# Reading an Antibody Interface with a GNAT Acetyltransferase

The target is an acetyltransferase (GNAT) family protein from Micromonospora: MGVFVVDKPDRPGELAACAVGTIDRRLGGPTNPSGLTGYVYNVVTDPGCRRRGYSRACLEALLEWFAGRGVRKIDLRASADGEPLYRSLGFVAVSGPTMRLNLPPR

The starting binder is an antibody Fv of 228 residues: VH: QVQLQESGPGLVKPSETLSLTCAVSGYSISSFASWGWIRQPPGKGLEWIGSIYPSGNAYYNPSLKSRVTISVDTSKNQFSLKLSSVTAADTAVYYCAGQGRLITALGNWGQGTLVTVSS VL: QSVLTQPPSVSAAPGQKVTISCSGSSSKMEYKLISWYQQLPGTAPKLLIYDNDNRPSGIPDRFSGSKSGTSATLGITGLQTGDEADYYCGTKLVLARHVFGGGTKLEIK

The predicted pose of the binder on its target:
Amino acid sequence: MGVFVVDKPDRPGELAACAVGTIDRRLGGPTNPSGLTGYVYNVVTDPGCRRRGYSRACLEALLEWFAGRGVRKIDLRASADGEPLYRSLGFVAVSGPTMRLNLPPR
Amino acid sequence: QVQLQESGPGLVKPSETLSLTCAVSGYSISSFASWGWIRQPPGKGLEWIGSIYPSGNAYYNPSLKSRVTISVDTSKNQFSLKLSSVTAADTAVYYCAGQGRLITALGNWGQGTLVTVSS
Amino acid sequence: QSVLTQPPSVSAAPGQKVTISCSGSSSKMEYKLISWYQQLPGTAPKLLIYDNDNRPSGIPDRFSGSKSGTSATLGITGLQTGDEADYYCGTKLVLARHVFGGGTKLEIK
């Protein structure tokens, strides 16, 4: 698991932004022979710190961390607010809907 | 107060290896997002050669990739460029530069060093 | 042939204003953050504008940047003879890959 953060400039230990990623090993295929897949999740910017490049800095460090581990396929679920940032980093929309099943509680 | 200074031979013979070092002062090399080498032939535009992360992972301009090695030495607070098999077309001013964590631009530049490739 | 296209030169008189354009394909420009660099004669490039429209400390507000779609613009008002320089736009792709425009020479006449 890769965790990348930026502290608030005036308050060390308080986070301005965070990005978290994981690496899964899946069966390899034609487009991803290694089977390594990175996932980006928990991309968060403190509301008072937005538009200062903090999330981008976290994401760029995370993407380099993936690249250094031989991960070439990286997925995420984009919010509308996050989409311009992800597209600026080279993410593109993929075909097929995201689907969720909520099982009832036990 | 980050300061960058290029150093290395100003004259290199054809077919030899161009070797430059960038000394970083006033800031730790590990505190920036990445470091880069850029060159400019006399009277021409800027050409990105490659970049290196403090991790030691480097990424190169595809047109130069087969001839370029960029390295970082965090203990000396330096990073370096080697360009092999040089020709007259490699004559240029060579700059080192740094990208801070919070911007996507090269905010800090060395003064540049001219390298002439001549027989 | 550059990924980012700039006019080779522009000129204007002292006190006037000028704009310098930087354009590229939709895939190279849309969602990208554009920077501008000033290179005075015989000197290293200096960051002038970053992330489309931000000035680093020490850059006067007569320098401005904007971006719309596939085009970015550097604006300079109140032109001074000391503004005579080459101006480059640039952008960063993933994994610290930097791209520069071909440069624009500003002549003050």
């Amino acid at each position: 698991m890769g965790v990348f953060v930026v502290d608030k400039p005036d308050r060390p230990g308080e986070l301005a932004a965070c990005a978290v990623g994981t690496i899964d090993r899946r069966l390899g295929g034609p487009t991803n022979p290694s089977g390594l897949t990175g996932y980006v999740y928990n991309v968060v910017t403190d509301p008072g710190c937005r538009r200062r490049g903090y999330s981008r800095a976290c994401l760029e460090a995370l993407l380099e961390w993936f690249a250094g581990r031989g991960v070439r396929k990286i997925d995420l679920r984009a919010s509308a607010d996050g989409e311009p940032l992800y597209r600026s980093l080279g993410f593109v929309a993929v075909s097929g809907p995201t689907m969720r099943l909520n099982l009832p509680p036990r | 107060q980050v300061q960058l200074q290029e150093s290395g031979p100003g004259l290199v013979k054809p077919s030899e290896t161009l070797s430059l070092t960038c000394a970083v002062s006033g800031y730790s090399i590990s505190s920036f997002a990445s470091w880069g080498w850029i060159r400019q032939p006399p009277g021409k535009g800027l050409e990105w050669i490659g970049s290196i992360y403090p991790s030691g992972n480097a990424y190169y301009n595809p047109s130069l990739k087969s001839r370029v090695t960029i390295s970082v030495d965090t203990s000396k607070n330096q990073f370096s460029l080697k360009l092999s098999s040089v020709t007259a077309a490699d004559t240029a001013v060579y700059y080192c530069a740094g990208q801070g964590r919070l911007i996507t631009a090269l905010g800090n530049w060395g003064q540049g060093t001219l390298v002439t490739v001549s027989s | 042939q550059s990924v980012l296209t700039q006019p080779p030169s522009v000129s204007a008189a002292p006190g006037q204003k000028v704009t310098i354009s930087c354009s590229g394909s939709s895939s190279k420009m849309e969602y990208k953050l554009i920077s501008w660099y000033q290179q005075l004669p015989g000197t290293a490039p200096k960051l002038l504008i970053y992330d489309n429209d931000n000035r680093p400390s020490g850059i006067p507000d007569r320098f401005s940047g904007s971006k719309s779609g596939t085009s970015a613009t550097l604006g300079i008002t109140g032109l001074q003879t000391g503004d005579e320089a080459d101006y480059y736009c640039g952008t960063k792709l993933v994994l610290a890959r930097h791209v520069f425009g071909g440069g624009t020479k500003l002549e003050i006449k």

Heavy-chain residues carry the prefix H:, light-chain residues carry L:, and target residues have no prefix. Numbering runs sequentially along each chain. Nothing here has been tested at the bench: every structure and every effect on binding is a model's prediction.

The site is mostly helical. Along one stretch of the target, Tyr54 meets H:Leu102, Arg56 meets L:Leu33, and Glu60 forms a salt bridge with L:Lys92. Glu64 takes hydrogen bonds from H:Ser55 and H:Asn57 and lies against H:Tyr53 and L:Leu95, the latter also reaching Ala67. On a second stretch, L:Tyr31 rests on Pro84, Arg87 and Ser88, while L:Lys32 hydrogen-bonds to the Ser88 backbone.

Each candidate makes one edit to the baseline, meaning the best design so far, and is compared with it.

## Candidate 1: L:Y31K

What happens when lysine replaces this tyrosine in CDR-L1?

Result: Predicted binding is weaker. The tyrosine spans Pro84, Arg87 and Ser88, whereas the lysine keeps only Arg87. A flexible chain probably covers this helical surface less well than a flat ring, and it also brings a positive charge close to an arginine. The baseline stays as it is.

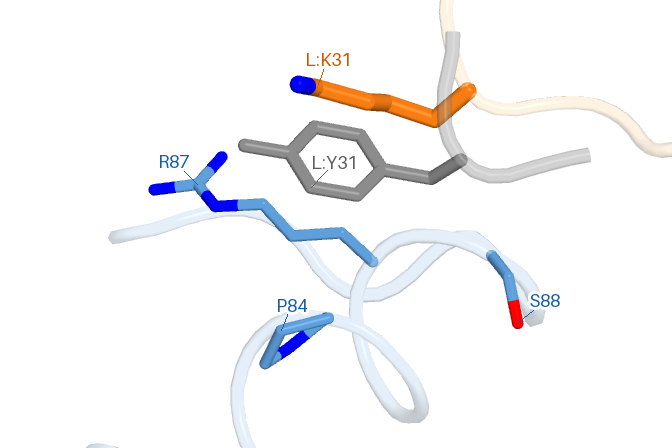
L:Y31K beside Pro84, Arg87 and Ser88, with the old side chain gray, the new one orange and target residues blue. Dashes in these pictures mark polar contacts in a single prediction; only those that persist from model to model count as bonds in the text.

## Candidate 2: H:L102R

How does the design respond to arginine in place of this CDR-H3 leucine?

Result: The edit is predicted to be deleterious and is dropped. Both side chains lie against Tyr54, so the contacts alone do not explain the loss. One possibility is that a charged group pays more than leucine does for leaving water.

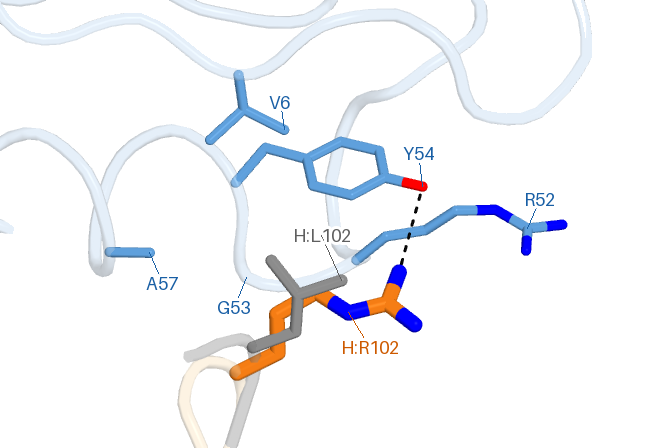
H:L102R with Val6, Arg52, Gly53, Tyr54 and Ala57.

## Candidate 3: H:Y53Q

What follows if a CDR-H2 tyrosine becomes glutamine?

Result: This is predicted to weaken binding, so tyrosine stays. Glutamine still rests against Glu64, but H:Asn57 loses its hydrogen bond to that residue and L:Leu95 loses its packing there. The ring may help hold the surrounding contacts in place, which is a reason to look beyond the edited side chain.

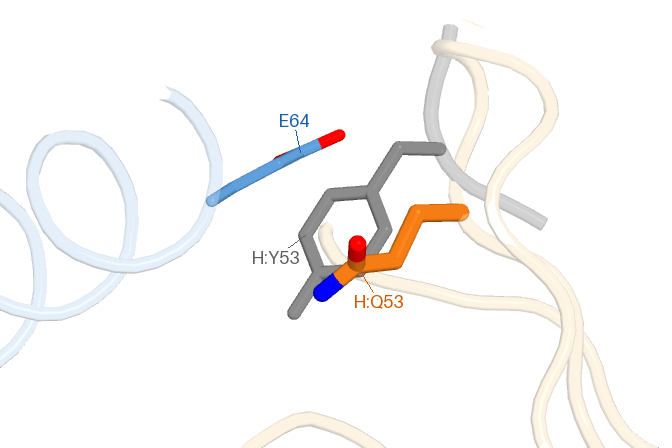
H:Y53Q next to Glu64.

## Candidate 4: L:L33Q

Does it matter if this CDR-L1 leucine becomes a polar glutamine?

Result: The edit is predicted to be neutral. Leucine packs against Arg56, while glutamine only grazes it, suggesting that the leucine contact contributes little. A tie leaves the baseline unchanged.

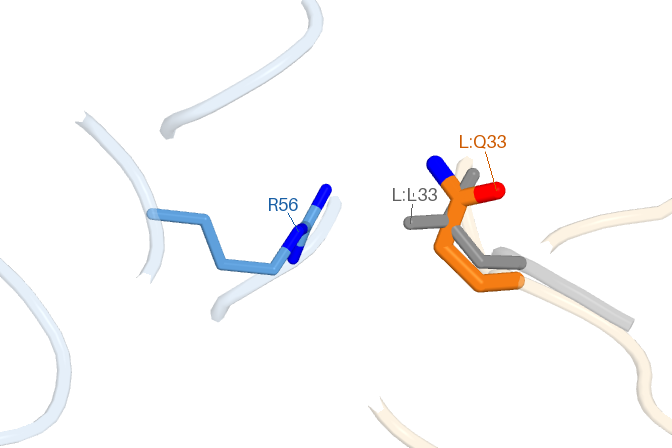
L:L33Q next to Arg56.

## Candidate 5: H:L102D

What does a negative charge do at heavy-chain position 102?

Result: Aspartate is predicted to be damaging and is not kept. The packing against Tyr54 disappears, and no lasting target contact replaces it. Since charges of both signs fare worse than leucine, the position probably prefers a nonpolar side chain.

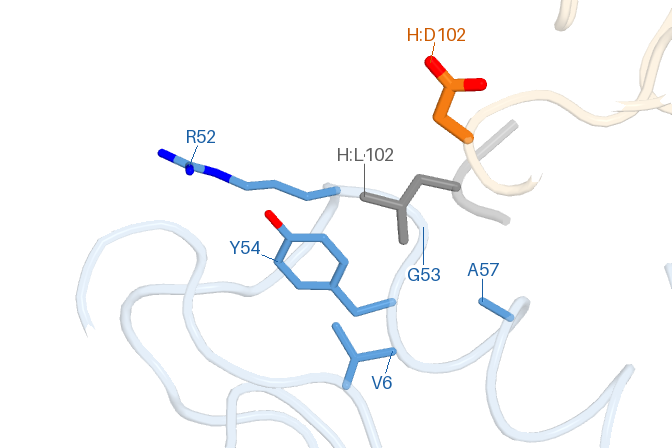
H:L102D with Val6, Arg52, Gly53, Tyr54 and Ala57.

## Candidate 6: L:K92T

What is the effect of exchanging a CDR-L3 lysine for threonine?

Result: Predicted binding is about the same, and the baseline stands. The salt bridge with Glu60 is gone, and threonine merely brushes Arg56. An ion pair can look important yet add little, perhaps because its attraction only just repays the cost of stripping water from both charges.

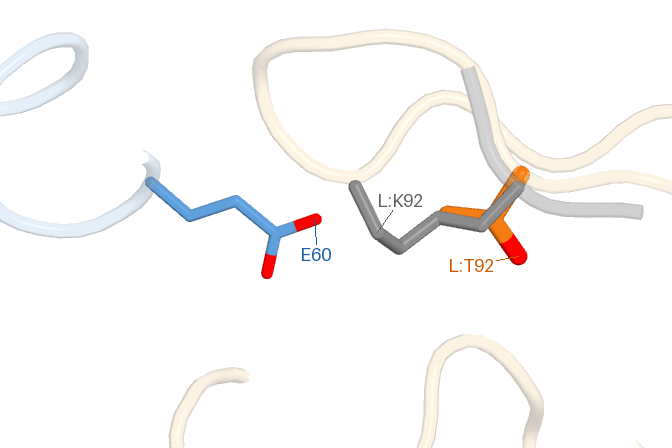
L:K92T next to Glu60.

## Candidate 7: L:V94I

What does one extra carbon do, when a CDR-L3 valine becomes isoleucine?

Result: The edit is predicted to be tolerated, with no gain, so valine remains. Valine makes only glancing contact with Leu63 and Leu89, while isoleucine settles against Leu63. That added nonpolar contact is apparently too modest to matter.

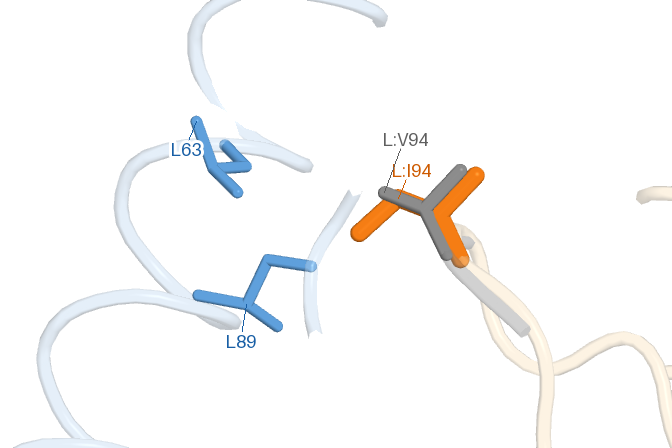
L:V94I with Leu63 and Leu89.

## Candidate 8: H:Y59N

How does asparagine compare with tyrosine at this CDR-H2 position?

Result: Predicted binding is weaker, and the edit is set aside. The tyrosine only skims Glu64, Ala67 and Gly68, but asparagine holds no consistent contact at all, and L:Leu95 loses its packing against Glu64. A ring with little direct contact may still brace its neighbours.

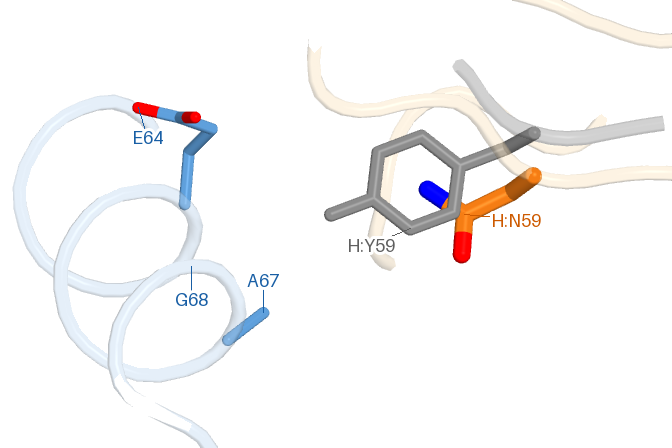
H:Y59N with Glu64, Ala67 and Gly68.

## Candidate 9: H:Y53F

What if H:Tyr53 keeps its ring but loses its hydroxyl?

Result: Phenylalanine is predicted to strengthen binding, and this candidate becomes the baseline. The ring still lies against Glu64, and H:Tyr59 now packs there too. Read alongside the glutamine candidate, this suggests that the ring is the useful part of the side chain, and that removing the hydroxyl lets the loop settle more closely around Glu64.

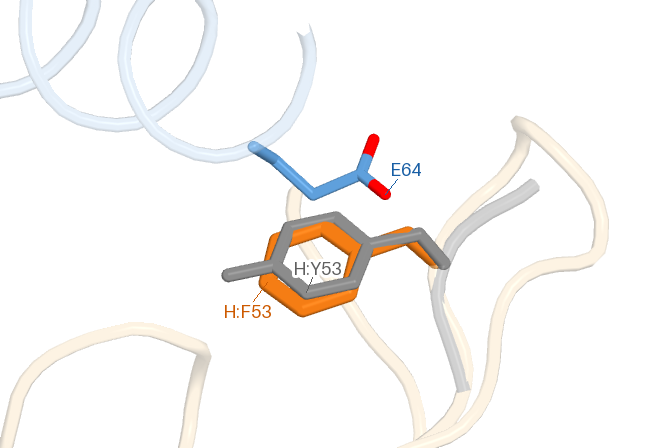
H:Y53F next to Glu64.

## Candidate 10: L:Y31K

With H:Phe53 in place, how does lysine fare at light-chain position 31?

Result: Predicted binding is far weaker, and tyrosine is retained. In this baseline the ring rests on Pro84 and Arg87. With lysine, the binder cannot be placed reliably on the target, so there are no new contacts to interpret. Losses in both backgrounds point to L:Tyr31 as a likely anchor.

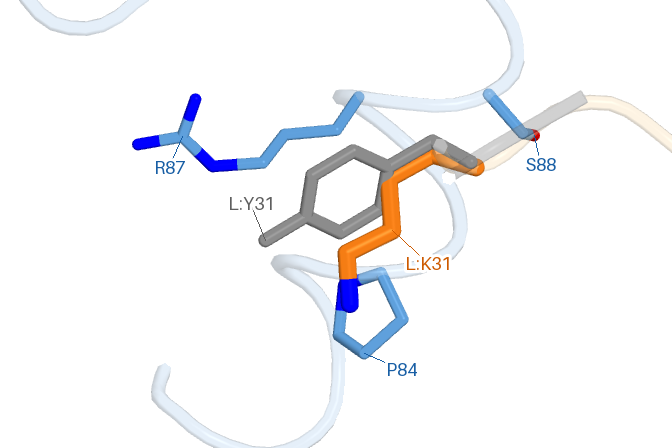
L:Y31K laid onto the earlier design's pose, with Pro84, Arg87 and Ser88.

## Candidate 11: H:L102V

What comes of shortening H:Leu102 to valine?

Result: The edit is predicted to be neutral and is not carried forward. Valine preserves the contact with Tyr54, and L:Lys32 regains the hydrogen bond to the Ser88 backbone seen in the starting design. Unlike the charged replacements, a smaller hydrocarbon seems able to do the leucine's job.

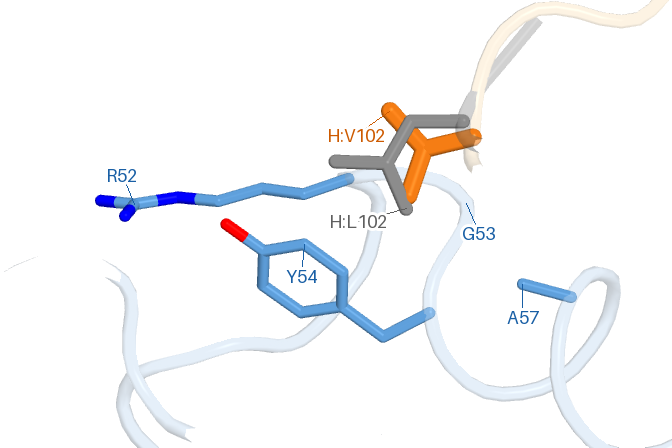
H:L102V with Arg52, Gly53, Tyr54 and Ala57.

## Candidate 12: H:N57S

What happens when this CDR-H2 asparagine gives way to serine, another small polar residue?

Result: The exchange is predicted to be deleterious, so asparagine stays. Serine still hydrogen-bonds to Glu64, but H:Tyr59 loses both its hydrogen bond and its packing with that glutamate. Asparagine's length and shape probably support an arrangement that the shorter donor cannot.

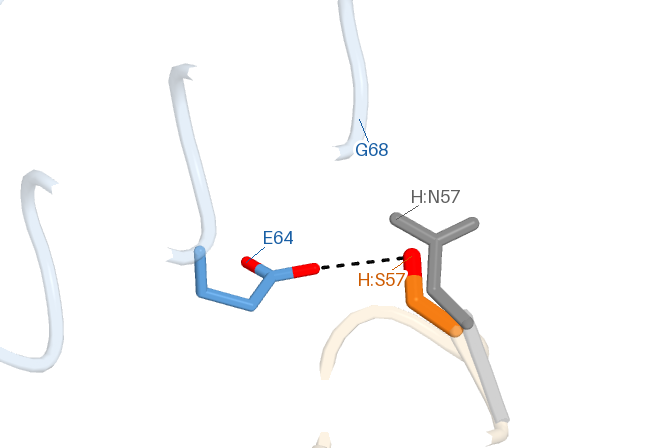
H:N57S with Glu64 and Gly68.

## Candidate 13: H:R101Y

How does tyrosine fare in place of this CDR-H3 arginine?

Result: Predicted binding is essentially unchanged, as is the baseline. Arginine scarcely reaches Ala57, whereas tyrosine packs against it. The contacts do not show why the closer fit brings no benefit.

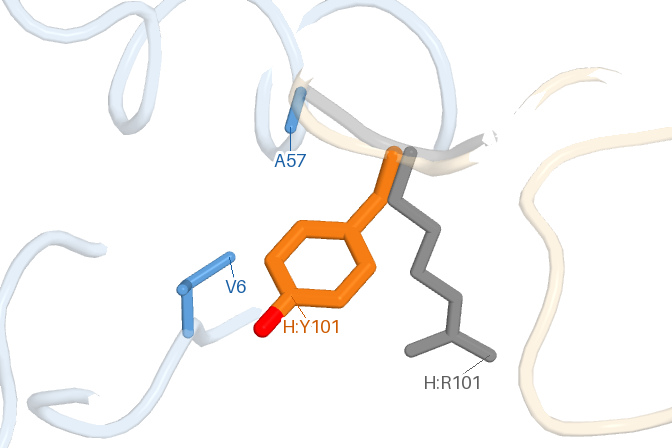
H:R101Y with Val6 and Ala57.

## Candidate 14: L:L33Y

What does an aromatic tyrosine do in place of L:Leu33?

Result: The edit is predicted to be beneficial and joins the baseline. Tyrosine keeps the contact with Arg56 and extends to Ser88. Elsewhere, the backbone of H:Leu102 gains a hydrogen bond to Arg56, L:Asp51 in CDR-L2 forms a salt bridge with the same arginine, and L:Lys32 hydrogen-bonds to the Arg87 backbone.

Aromatic faces pair well with arginine's flat, charged end. The ring may therefore hold Arg56 where both antibody chains can reach it, something neither leucine nor glutamine appears to do.

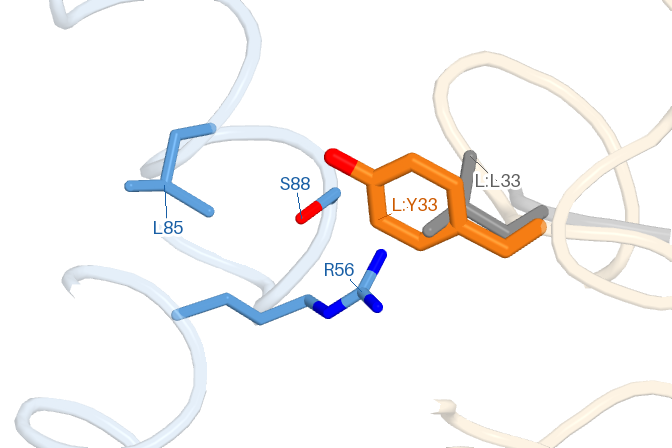
L:L33Y with Arg56, Leu85 and Ser88.

## Candidate 15: L:Y33F

What happens if this new tyrosine loses its hydroxyl?

Result: Phenylalanine is predicted to be tolerated, without advantage, and the baseline keeps tyrosine. Both rings lie against Arg56 and Ser88. The gain over leucine thus seems to come from the ring itself, with the hydroxyl adding little.

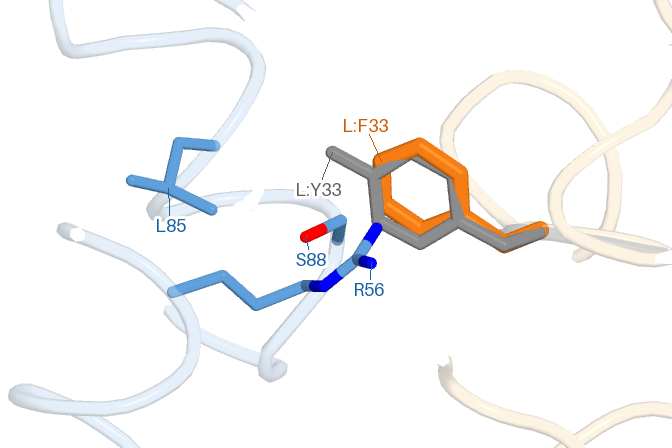
L:Y33F with Arg56, Leu85 and Ser88.

## Candidate 16: L:K28N

What is the effect of trading this CDR-L1 lysine for an uncharged asparagine?

Result: The edit is predicted to be neutral and is not adopted. Neither side chain stays in contact with the target. A residue can belong to a CDR and still sit outside the interface.

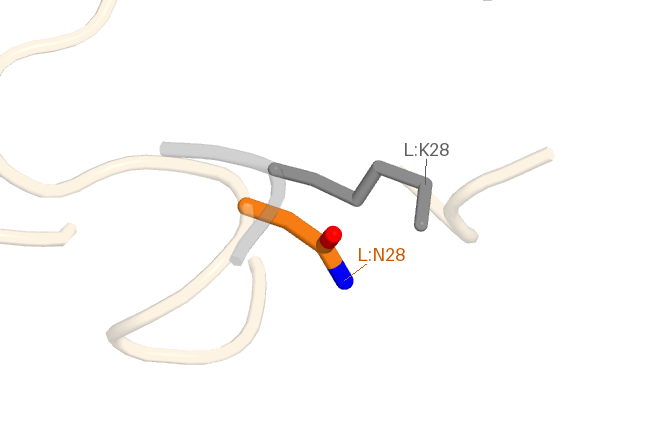
L:K28N, with no target residue near enough to be drawn.

## Candidate 17: H:L102F

How does phenylalanine compare with leucine at heavy-chain position 102?

Result: Predicted binding is stronger, making this candidate the baseline. Phenylalanine retains the packing against Tyr54 and the backbone hydrogen bond to Arg56. It also reaches Ala57 in the helix and Val6 on a strand.

The variants here fit one reading: the patch probably disfavors charge, accepts leucine or valine, and rewards a nonpolar side chain broad enough to cover more of it.

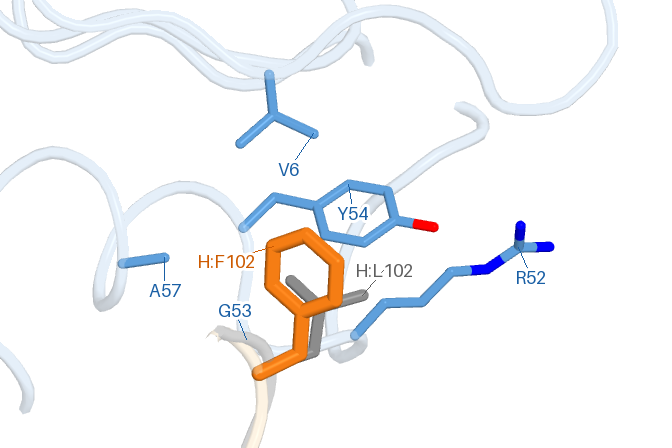
H:L102F with Val6, Arg52, Gly53, Tyr54 and Ala57.

## Candidate 18: H:T104S

What follows when a CDR-H3 threonine loses its methyl group and becomes serine?

Result: Predicted binding holds level, so threonine remains. Threonine rests against Arg56, while serine makes only light contact with Arg56 and Glu60. The methyl group seems to be a minor part of the arginine's surroundings.

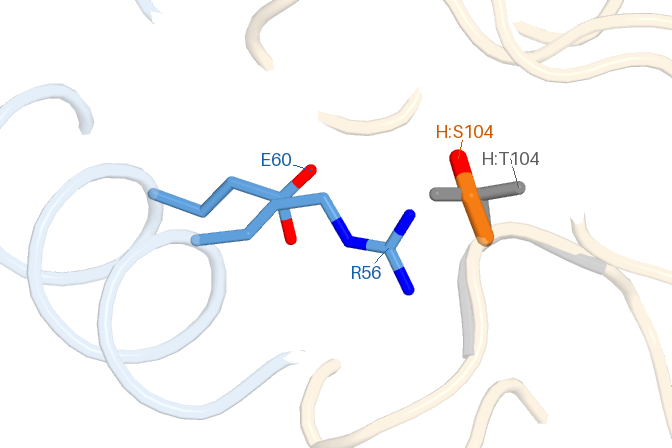
H:T104S with Arg56 and Glu60.

## The final design

The best design overall is candidate 17, which carries H:Y53F, L:L33Y and H:L102F: VH: QVQLQESGPGLVKPSETLSLTCAVSGYSISSFASWGWIRQPPGKGLEWIGSIFPSGNAYYNPSLKSRVTISVDTSKNQFSLKLSSVTAADTAVYYCAGQGRFITALGNWGQGTLVTVSS VL: QSVLTQPPSVSAAPGQKVTISCSGSSSKMEYKYISWYQQLPGTAPKLLIYDNDNRPSGIPDRFSGSKSGTSATLGITGLQTGDEADYYCGTKLVLARHVFGGGTKLEIK

Its predicted binding is far stronger than that of the starting design, and its interface is modelled with confidence.

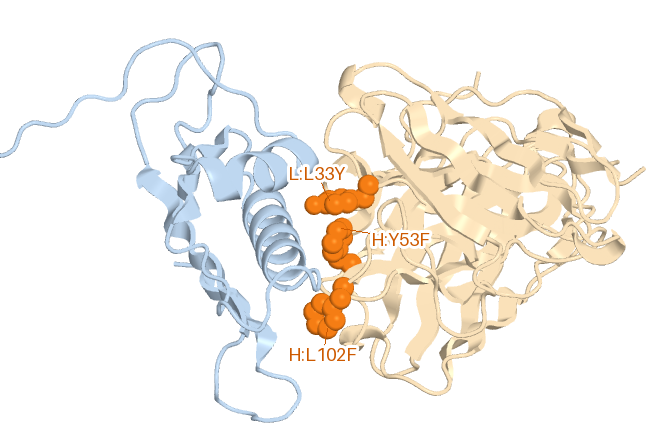
The whole final complex, with the target pale blue, the binder pale orange and the side chains that differ from the start as orange spheres.

## What this target wants from a binder

The predictions favor aromatic rings at several separate patches. H:Phe102 covers Val6, Tyr54 and Ala57. Tyrosine or phenylalanine at light-chain position 33 spans Arg56 and Ser88, with L:Asp51 and the backbone of H:Phe102 supplying polar partners for the arginine. L:Tyr31 lies across Pro84, Arg87 and Ser88.

Around Glu64, they favor a combination of rings and hydrogen-bond donors: H:Phe53 and H:Tyr59 for packing, with H:Asn57 and H:Tyr59 bonding to the glutamate. H:Ser55 and L:Leu95 also contact it, though no candidate tests them.

The predictions argue against charge at heavy-chain position 102, lysine at light-chain position 31, amide side chains in place of the rings at heavy-chain positions 53 and 59, and serine in place of H:Asn57. They are indifferent to the edits tried at L:Lys28, L:Lys92, L:Val94, H:Arg101 and H:Thr104. A single contact gained or lost is therefore a poor guide here, and the favored side chains are those that span several target residues or appear to help their neighbours engage.